Student: Which surface does this minibinder cover on its target, a DUF3224 domain-containing protein from Pseudomonadota?

The target sequence is: MRPRWLLLTPLALIAAAAAPERTPMHHATGTFEVKMTPEAQGDAPADGLPTSRMAIAKTFIGGMTGTATGTMLAAGTPQPGHPAGYVAIDQFSGSVDGKAGSFLLLHRGTIDKAGGAELSVIIAPDSGTGALEGIAGTFEIKIEGGKHEYDLAYTLPAA

The starting binder is: SDFFFEFEFGDDILRFNVDDDNILTIKYGDFTVTVRLNDDDTTYFFFFEDSGTYLEITLIRDPDTDDPNYRELIITLHDGDDETTFIFDIKLN

Co-folded model of the target and the binder:
């Protein structure tokens, strides 16, 4: 006699209640100020691209409240017809929507010779601490009227 | 400071000064750059994390004098389709 117990076995597999859940996507928005200070200039060949390393310090107001510090590595010139690229790592410390902790932001920027720019900023996986443990998402920057506006699109593990 | 300058550029005000310690400060909106000027020919590049904004700062010896403390300070800001260049003759302390 196998018929009814076998049907219950597939239903128990459907009820995989042990799978971890995440919150819906949240958006923390506001403004930030940024301060940059050169740390080093790299040597370039006579017809190569210049390089630089810069300290970054940011102060956040709004949904993110706190500071970030880090470093940018860049190559290229800010001239028409000249491509450029940069990477950065900064560490945010403070609160996101009232949750205290820290996490890393990983930045990649490109500027093509026509002046077209692309920027990608992600939260480094597993870099969250405190109440931000397990945070995942992306960070977007928009300049409006001389203000640096941001949108952190993020999720957290479900409580 | 030895000089201070303001200029409207794009949607904001570009401000810069050099102080008595040869520190150049450039402010554009919420963005601030600080650079210690030295007696070597140097170029600094600052990429703003936005679409198409750059800052280039060049410090070179003034070719018209033997005094090593006289410099040309060349500042170029590119903001989207807009670009402007400033050239100053300065004397380092």
């Amino acid at each position: 006699m196998r018929p009814r117990w076998l049907l219950l076995t597939p239903l128990a597999l459907i009820a995989a209640a042990a799978a971890p859940e995440r919150t819906p996507m949240h958006h923390a928005t506001g403004t930030f100020e940024v301060k940059m200070t050169p740390e080093a200039q790299g040597d370039a060949p006579a017809d190569g691209l210049p390089t630089s390393r810069m300290a970054i310090a940011k102060t956040f107001i709004g949904g993110m409240t706190g500071t970030a510090t880090g470093t940018m590595l860049a190559a290229g010139t800010p001239q028409p017809g000249h491509p450029a690229g940069y990477v950065a790592i900064d560490q945010f410390s403070g609160s996101v929507d009232g949750k205290a902790g820290s996490f890393l932001l990983l930045h990649r920027g490109t500027i093509d010779k026509a002046g077209g720019a692309e920027l990608s900023v992600i939260i480094a996986p597993d870099s969250g601490t405190g109440a931000l443990e397990g945070i995942a998402g992306t960070f977007e920057i928009k300049i409006e009227g001389g203000k640096h506006e941001y949108d952190l699109a993020y999720t957290l593990p479900a409580a | 400071s030895d000089f201070f300058f303001e200029f409207e550029f794009g949607d904001d005000i570009l401000r810069f000064n050099v102080d008595d310690d040869n520190i150049l400060t450039i402010k554009y909106g919420d963005f601030t750059v600080t650079v210690r000027l030295n007696d070597d020919d140097t170029t600094y590049f600052f990429f703003f994390e936005d679409s198409g904004t750059y800052l280039e700062i060049t410090l070179i010896r003034d070719p018209d004098t033997d005094d090593p403390n006289y410099r040309e300070l060349i500042i170029t800001l590119h903001d989207g389709d807009d670009e402007t260049t400033f050239i100053f003759d300065i004397k380092l302390n």

Tutor: It pairs with the target strand carrying Val34 and Met36, covers the neighboring sheet around Tyr86, and reaches the loop containing Pro78. All structures and effects here come from a prediction model, so real binding may differ.

Student: What happens on changing the binder's threonine 34 to glutamate?

Tutor: Thr34, on the pairing strand, rests against target Lys35 and hydrogen bonds to Thr37 and the Met36 backbone. The replacement is predicted to be neutral, so the starting design stays. Glutamate keeps the backbone pairing and trades the Thr37 bond for a salt bridge with Lys35, perhaps an even exchange.

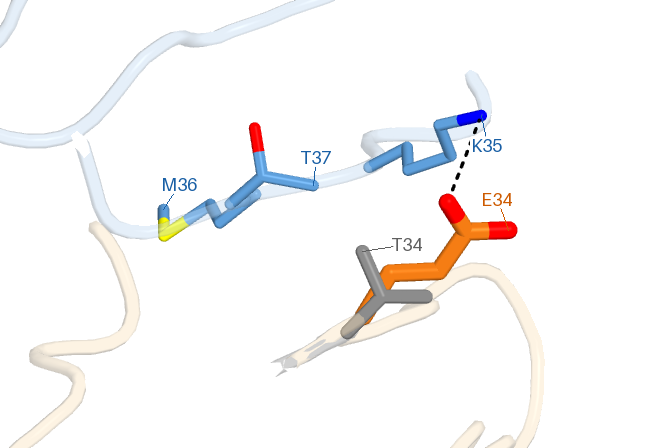
Threonine 34 to glutamate, with the old side chain gray, the new one orange, and target Lys35, Met36 and Thr37 blue. The close-ups each come from a single predicted structure, whose polar contacts are dashed; some don't hold up in repeat predictions, and the text doesn't count them.

Student: And tyrosine 54 to glutamate?

Tutor: This strand tyrosine lies against target Pro78. Predicted binding is far weaker, and the replacement is dropped. No reliable pose emerges, so the new contacts are unknown, but a charged side chain is probably a poor substitute for a ring against proline.

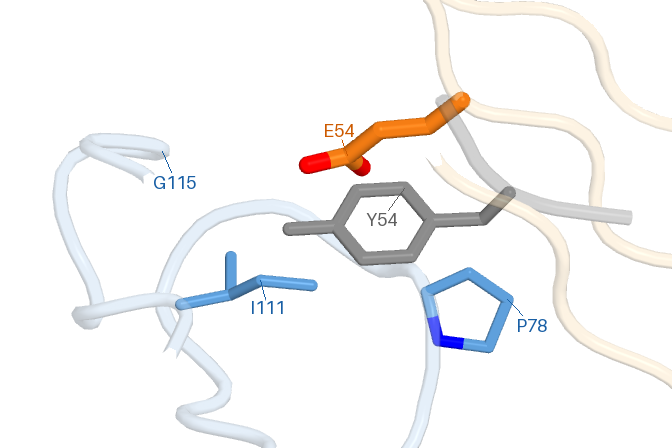
Tyrosine 54 to glutamate, overlaid on the earlier pose, with target Pro78, Ile111 and Gly115.

Student: What about aspartate 30 to serine?

Tutor: Asp30, in a binder loop, bonds to the target backbone and sits close to the negatively charged Glu33. Predicted affinity rises, making this the best design so far. Serine hydrogen bonds to target His148 and the Phe32 backbone, and likely helps by removing charge repulsion while staying polar.

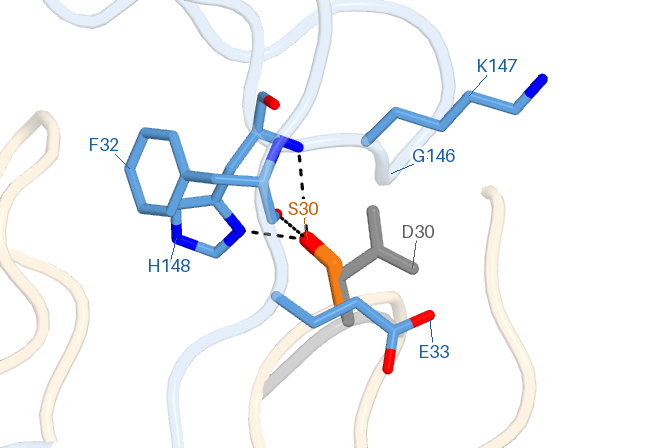
Aspartate 30 to serine, with target Phe32, Glu33 and His148.

Student: Suppose that design takes threonine 34 to glutamate together with histidine 78 to phenylalanine?

Tutor: Thr34 touches target Lys35, Met36 and Thr37, while the binder's His78, on a strand, bonds to the backbone of target Pro78. The pair is expected to enhance affinity and is kept. Glu34 forms its salt bridge with Lys35, and Phe78 meets target Pro80. Glutamate's earlier neutrality points toward the phenylalanine, though that replacement is not tested alone.

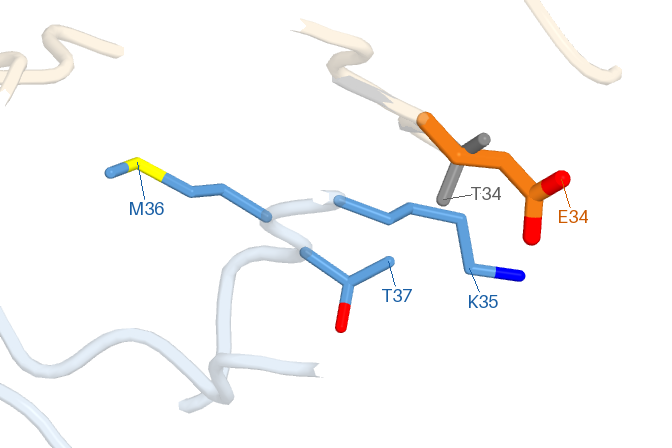
Threonine 34 to glutamate, with target Lys35, Met36 and Thr37.

Student: How about phenylalanine 46 to tyrosine with glutamate 49 to aspartate?

Tutor: Phe46, on a strand, nestles among target Met36, Thr37, Pro38 and Met54. Glu49 reaches from a loop to form a salt bridge with target Lys58 and a hydrogen bond with His107. Predicted affinity falls, so neither is kept. The binder shifts, with Tyr46 bonding to the backbone of target Pro50 and Gly76, and Asp49 to His148. The hydroxyl may suit the nonpolar patch poorly, or the shorter acid may not reach its partners.

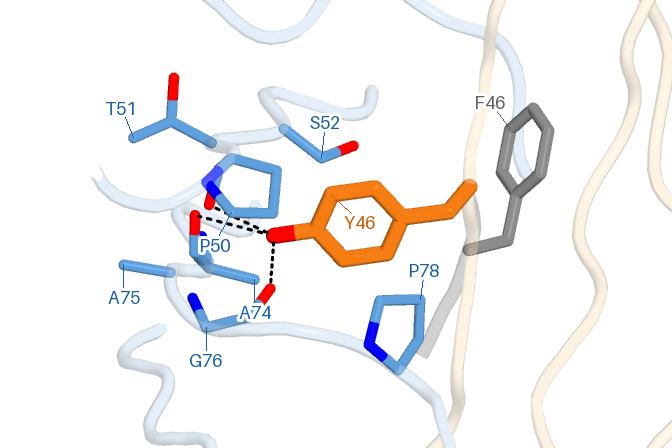
Phenylalanine 46 to tyrosine, with the old binder overlaid on the new pose, near target Pro50, Ser52, Gly76 and Pro78.

Student: What of phenylalanine 45 to histidine with phenylalanine 48 to aspartate?

Tutor: Strand residue Phe45 touches target Pro78, and loop residue Phe48 touches Met36. Together the replacements are predicted to be beneficial, giving the best design so far. His45 only grazes the target, while Asp48 hydrogen bonds to target His148 and the binder's Glu49 gains a bond to Tyr86. The loop may sit better, but neither replacement can be credited separately.

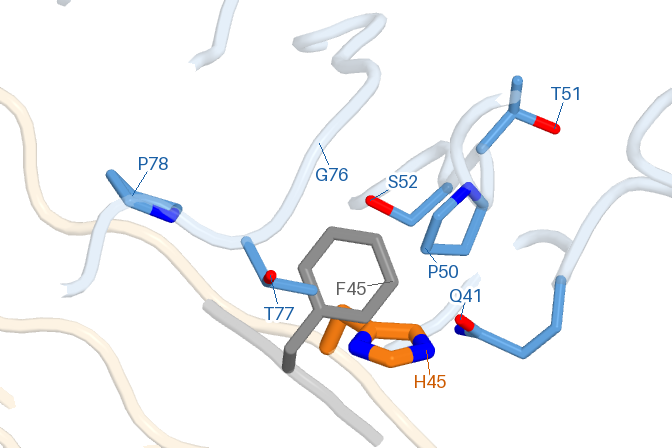
Phenylalanine 45 to histidine, with target Gln41, Pro50, Ser52 and Pro78.

Student: And phenylalanine 31 to leucine?

Tutor: Phe31, on the pairing strand, covers target Val34 and Met36. Predicted binding is about the same, and phenylalanine stays. Leucine covers both residues too, suggesting that nonpolar bulk matters more here than an aromatic ring.

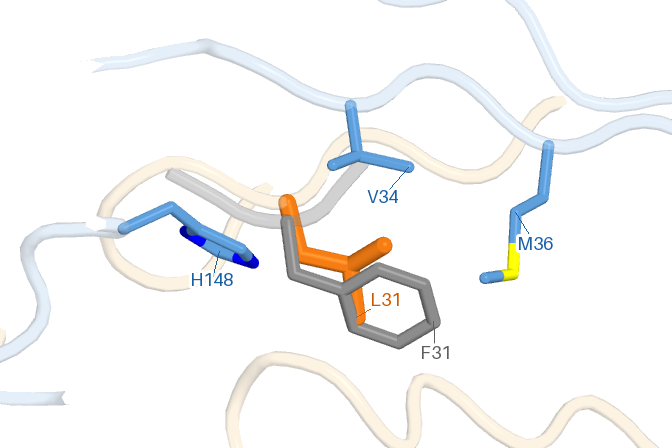
Phenylalanine 31 to leucine, with target Val34, Met36 and His148.

Student: What comes of aspartate 50 to glutamate plus glutamate 83 to alanine?

Tutor: Loop residue Asp50 contacts target Phe32, Ile141 and His148, and strand residue Glu83 hydrogen bonds to Gln79. The combination is predicted to be neutral and is set aside. Glu50 adds a salt bridge with target Lys58, while Ala83 makes no lasting contact. Gain and loss may cancel, or both may matter little.

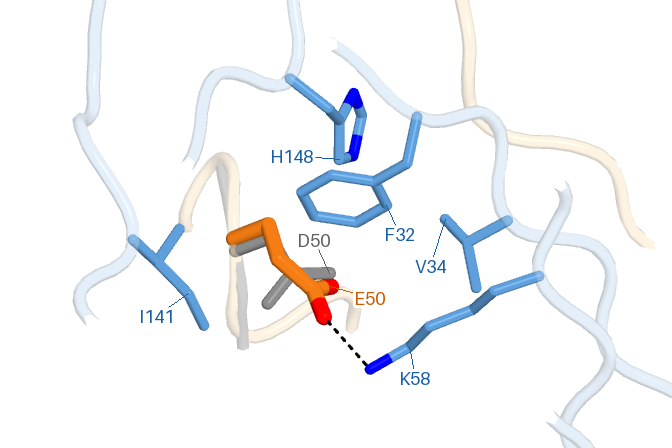
Aspartate 50 to glutamate, with target Phe32, Lys58, Ile141 and His148.

Student: What does tyrosine 54 to glutamate do in the best design so far?

Tutor: Here Tyr54 lies along target Thr77, Pro78 and Gln79. The replacement is expected to reduce affinity greatly, so tyrosine remains. Glutamate touches only Pro78, which supports the idea that this target loop favors a broad ring.

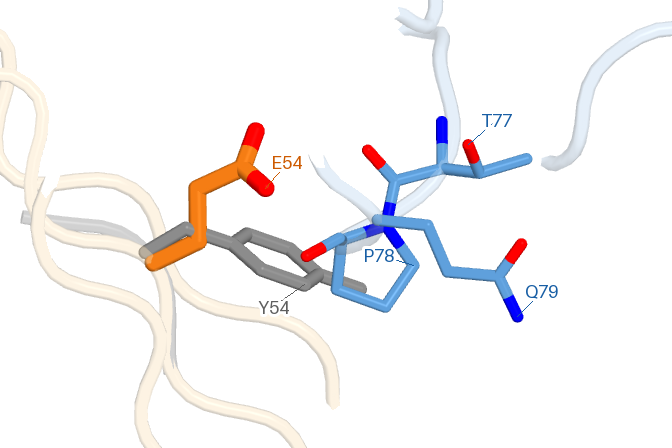
Tyrosine 54 to glutamate, with target Thr77, Pro78 and Gln79.

Student: And tyrosine 44 to aspartate?

Tutor: Tyr44, on a strand, leans on target Pro38 and Gln41. Predicted affinity hardly moves, and the replacement is not adopted. Aspartate still touches Pro38 and hydrogen bonds to Gln41, so this ring appears dispensable.

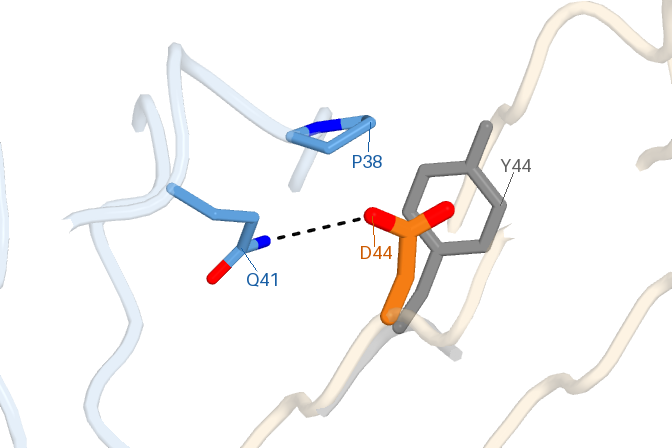
Tyrosine 44 to aspartate, with target Pro38 and Gln41.

Student: How does threonine 32 to glycine fare alongside phenylalanine 78 to leucine?

Tutor: Thr32 pairs with the backbone of target Val34 and Met36 and touches Lys35. Phe78 now spans target Pro78, Gln79 and Pro80. The replacements are predicted to be deleterious and are discarded. Glycine keeps the pairing but loses Lys35, and leucine reaches only Gln79. Either reduced contact or a more flexible strand could be responsible.

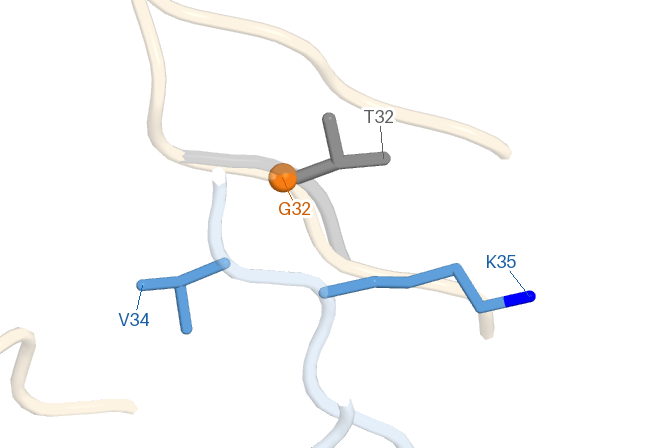
Threonine 32 to glycine, with target Val34 and Lys35.

Student: What about phenylalanine 31 to tyrosine and phenylalanine 78 to tyrosine?

Tutor: The first ring covers target Val34 and Met36, and the second the loop from Pro78 to Pro80. Predicted affinity falls sharply, so both phenylalanines stay. Tyr31 keeps its partners, Tyr78 touches only Gln79, with a hydrogen bond, and the binder's Glu49 loses its bond to target Tyr86. Burying a hydroxyl may be costly, but the contacts do not clearly explain so large a drop.

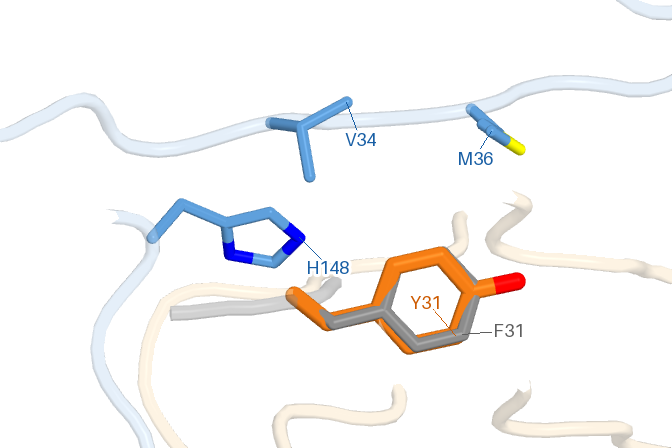
Phenylalanine 31 to tyrosine, with target Val34, Met36 and His148.

Student: And tyrosine 54 to glutamine with threonine 76 to tyrosine?

Tutor: Tyr54 lines the target's Pro78 loop, while strand residue Thr76 just brushes Gln79. Predicted binding is weaker, and the design is dropped. Gln54 touches Pro78 and bonds to the Gln79 backbone. Tyr76 meets Gln79, but the binder's Phe47 and Phe78 lose contacts with that loop. The new interactions probably fail to repay the lost aromatic packing.

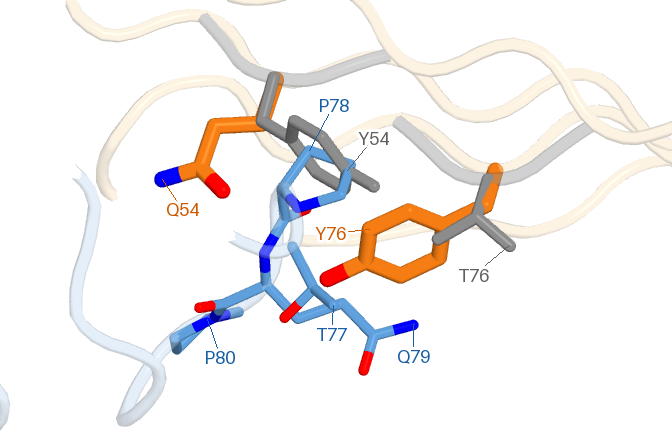
Tyrosine 54 to glutamine and threonine 76 to tyrosine, with target Thr77 through Pro80.

Student: What happens with phenylalanine 31 to lysine?

Tutor: Phe31 sits over target Val34 and Met36. This replacement is predicted to be strongly deleterious and is rejected. Lysine retains only Val34, and the binder's Phe46 also loses Met36. A charge likely disrupts this nonpolar cluster, which accepts leucine.

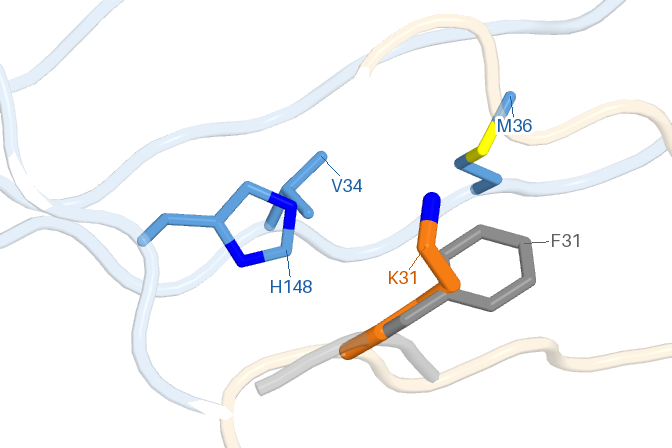
Phenylalanine 31 to lysine, with target Val34, Met36 and His148.

Student: And glutamate 34 to tryptophan?

Tutor: Glu34 has its salt bridge with target Lys35 and its backbone bond to Met36. The replacement is expected to reduce affinity, so glutamate stays. Tryptophan lies against Lys35 and Thr37 without the salt bridge, and some binder contacts with the Pro78 loop disappear. Since threonine does as well as glutamate, bulk is a likelier cause than lost charge.

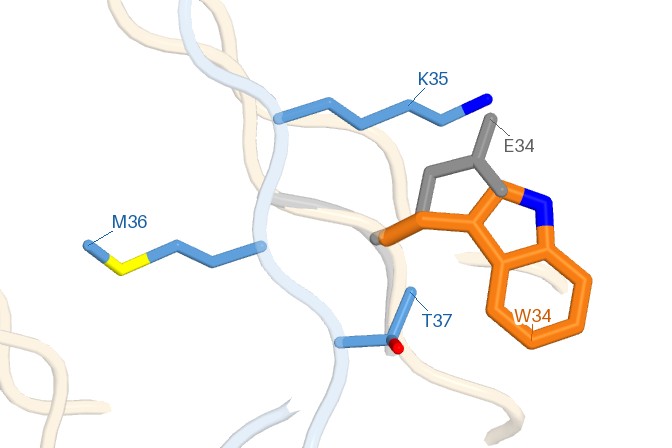
Glutamate 34 to tryptophan, with target Lys35, Met36 and Thr37.

Student: What about serine 51 to isoleucine?

Tutor: Ser51, in a binder loop, touches target Ile143. Predicted binding is stronger, and this becomes the best design so far. Isoleucine settles among target Pro78, Tyr86, Gly109, Thr110 and Ile111, probably burying nonpolar surface that serine cannot cover.

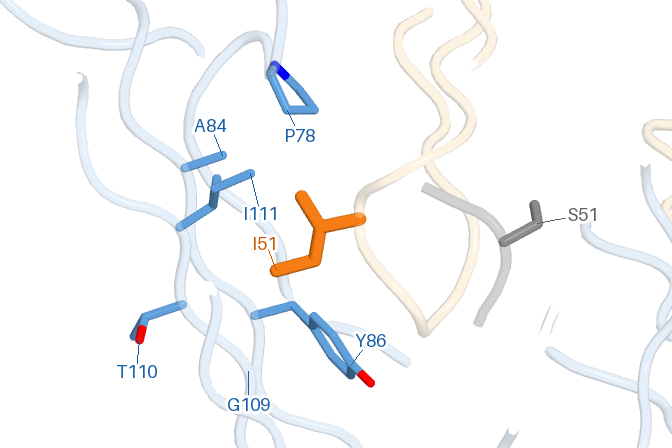
Serine 51 to isoleucine, with the old binder overlaid on the new pose, near target Pro78, Tyr86 and Ile111.

Student: And aspartate 12 to alanine with glycine 52 to lysine?

Tutor: Strand residue Asp12 scarcely reaches target Gly145, and loop residue Gly52 has no consistent partner. Predicted affinity is essentially unchanged, so neither replacement is kept. Ala12 remains peripheral, Lys52 touches target Ala117, and the binder's Ile51 exchanges some neighbors, apparently with no net gain.

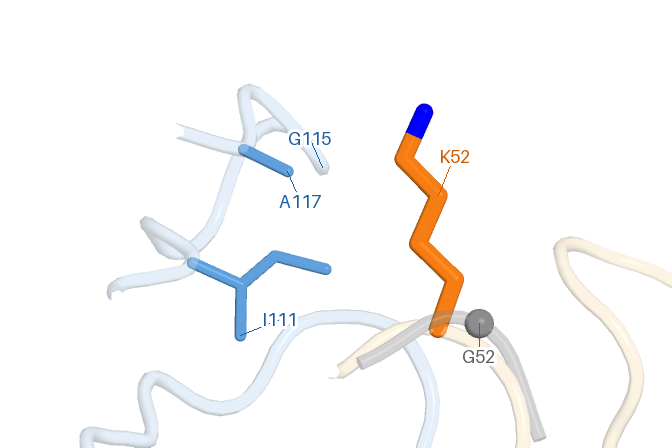
Glycine 52 to lysine, with target Ile111, Gly115 and Ala117.

Student: Which design is best overall?

Tutor: The one carrying Ser30, Glu34, His45, Asp48, Ile51 and Phe78. Its predicted binding is far stronger than the starting design's, and its interface is modelled with confidence.

Its sequence is: SDFFFEFEFGDDILRFNVDDDNILTIKYGSFTVEVRLNDDDTTYHFFDEDIGTYLEITLIRDPDTDDPNYRELIITLFDGDDETTFIFDIKLN

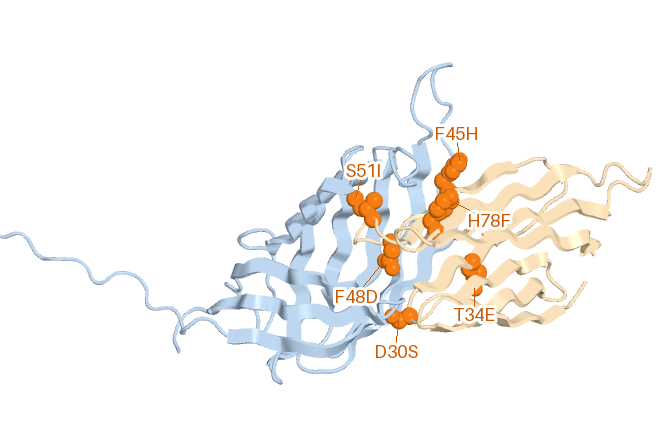
The final complex, with the target pale blue, the binder pale orange, and side chains that differ from the start as orange spheres.

Student: So what does this target want from a binder?

Tutor: The predictions favor backbone pairing between binder positions 30 to 34 and target Val34 and Met36. Along that stretch, they prefer a small, uncharged polar residue at 30, phenylalanine or leucine at 31, and threonine or glutamate at 34. Binder Phe46 completes the nonpolar cluster around target Met36, and Phe47 and Ile51 cover the patch around Tyr86. Tyr54, and probably Phe78, supply rings for the target's Pro78 loop. Among the binder's acids, Asp48 meets target His148, and Glu49 reaches Lys58 and His107.

They disfavor aspartate at 30, lysine at 31, tryptophan at 34 and glutamate at 54. Less certainly, because those replacements come in pairs, they argue against adding hydroxyls to the phenylalanines at 31, 46 and 78, or shrinking the side chains at 32, 49 and 78.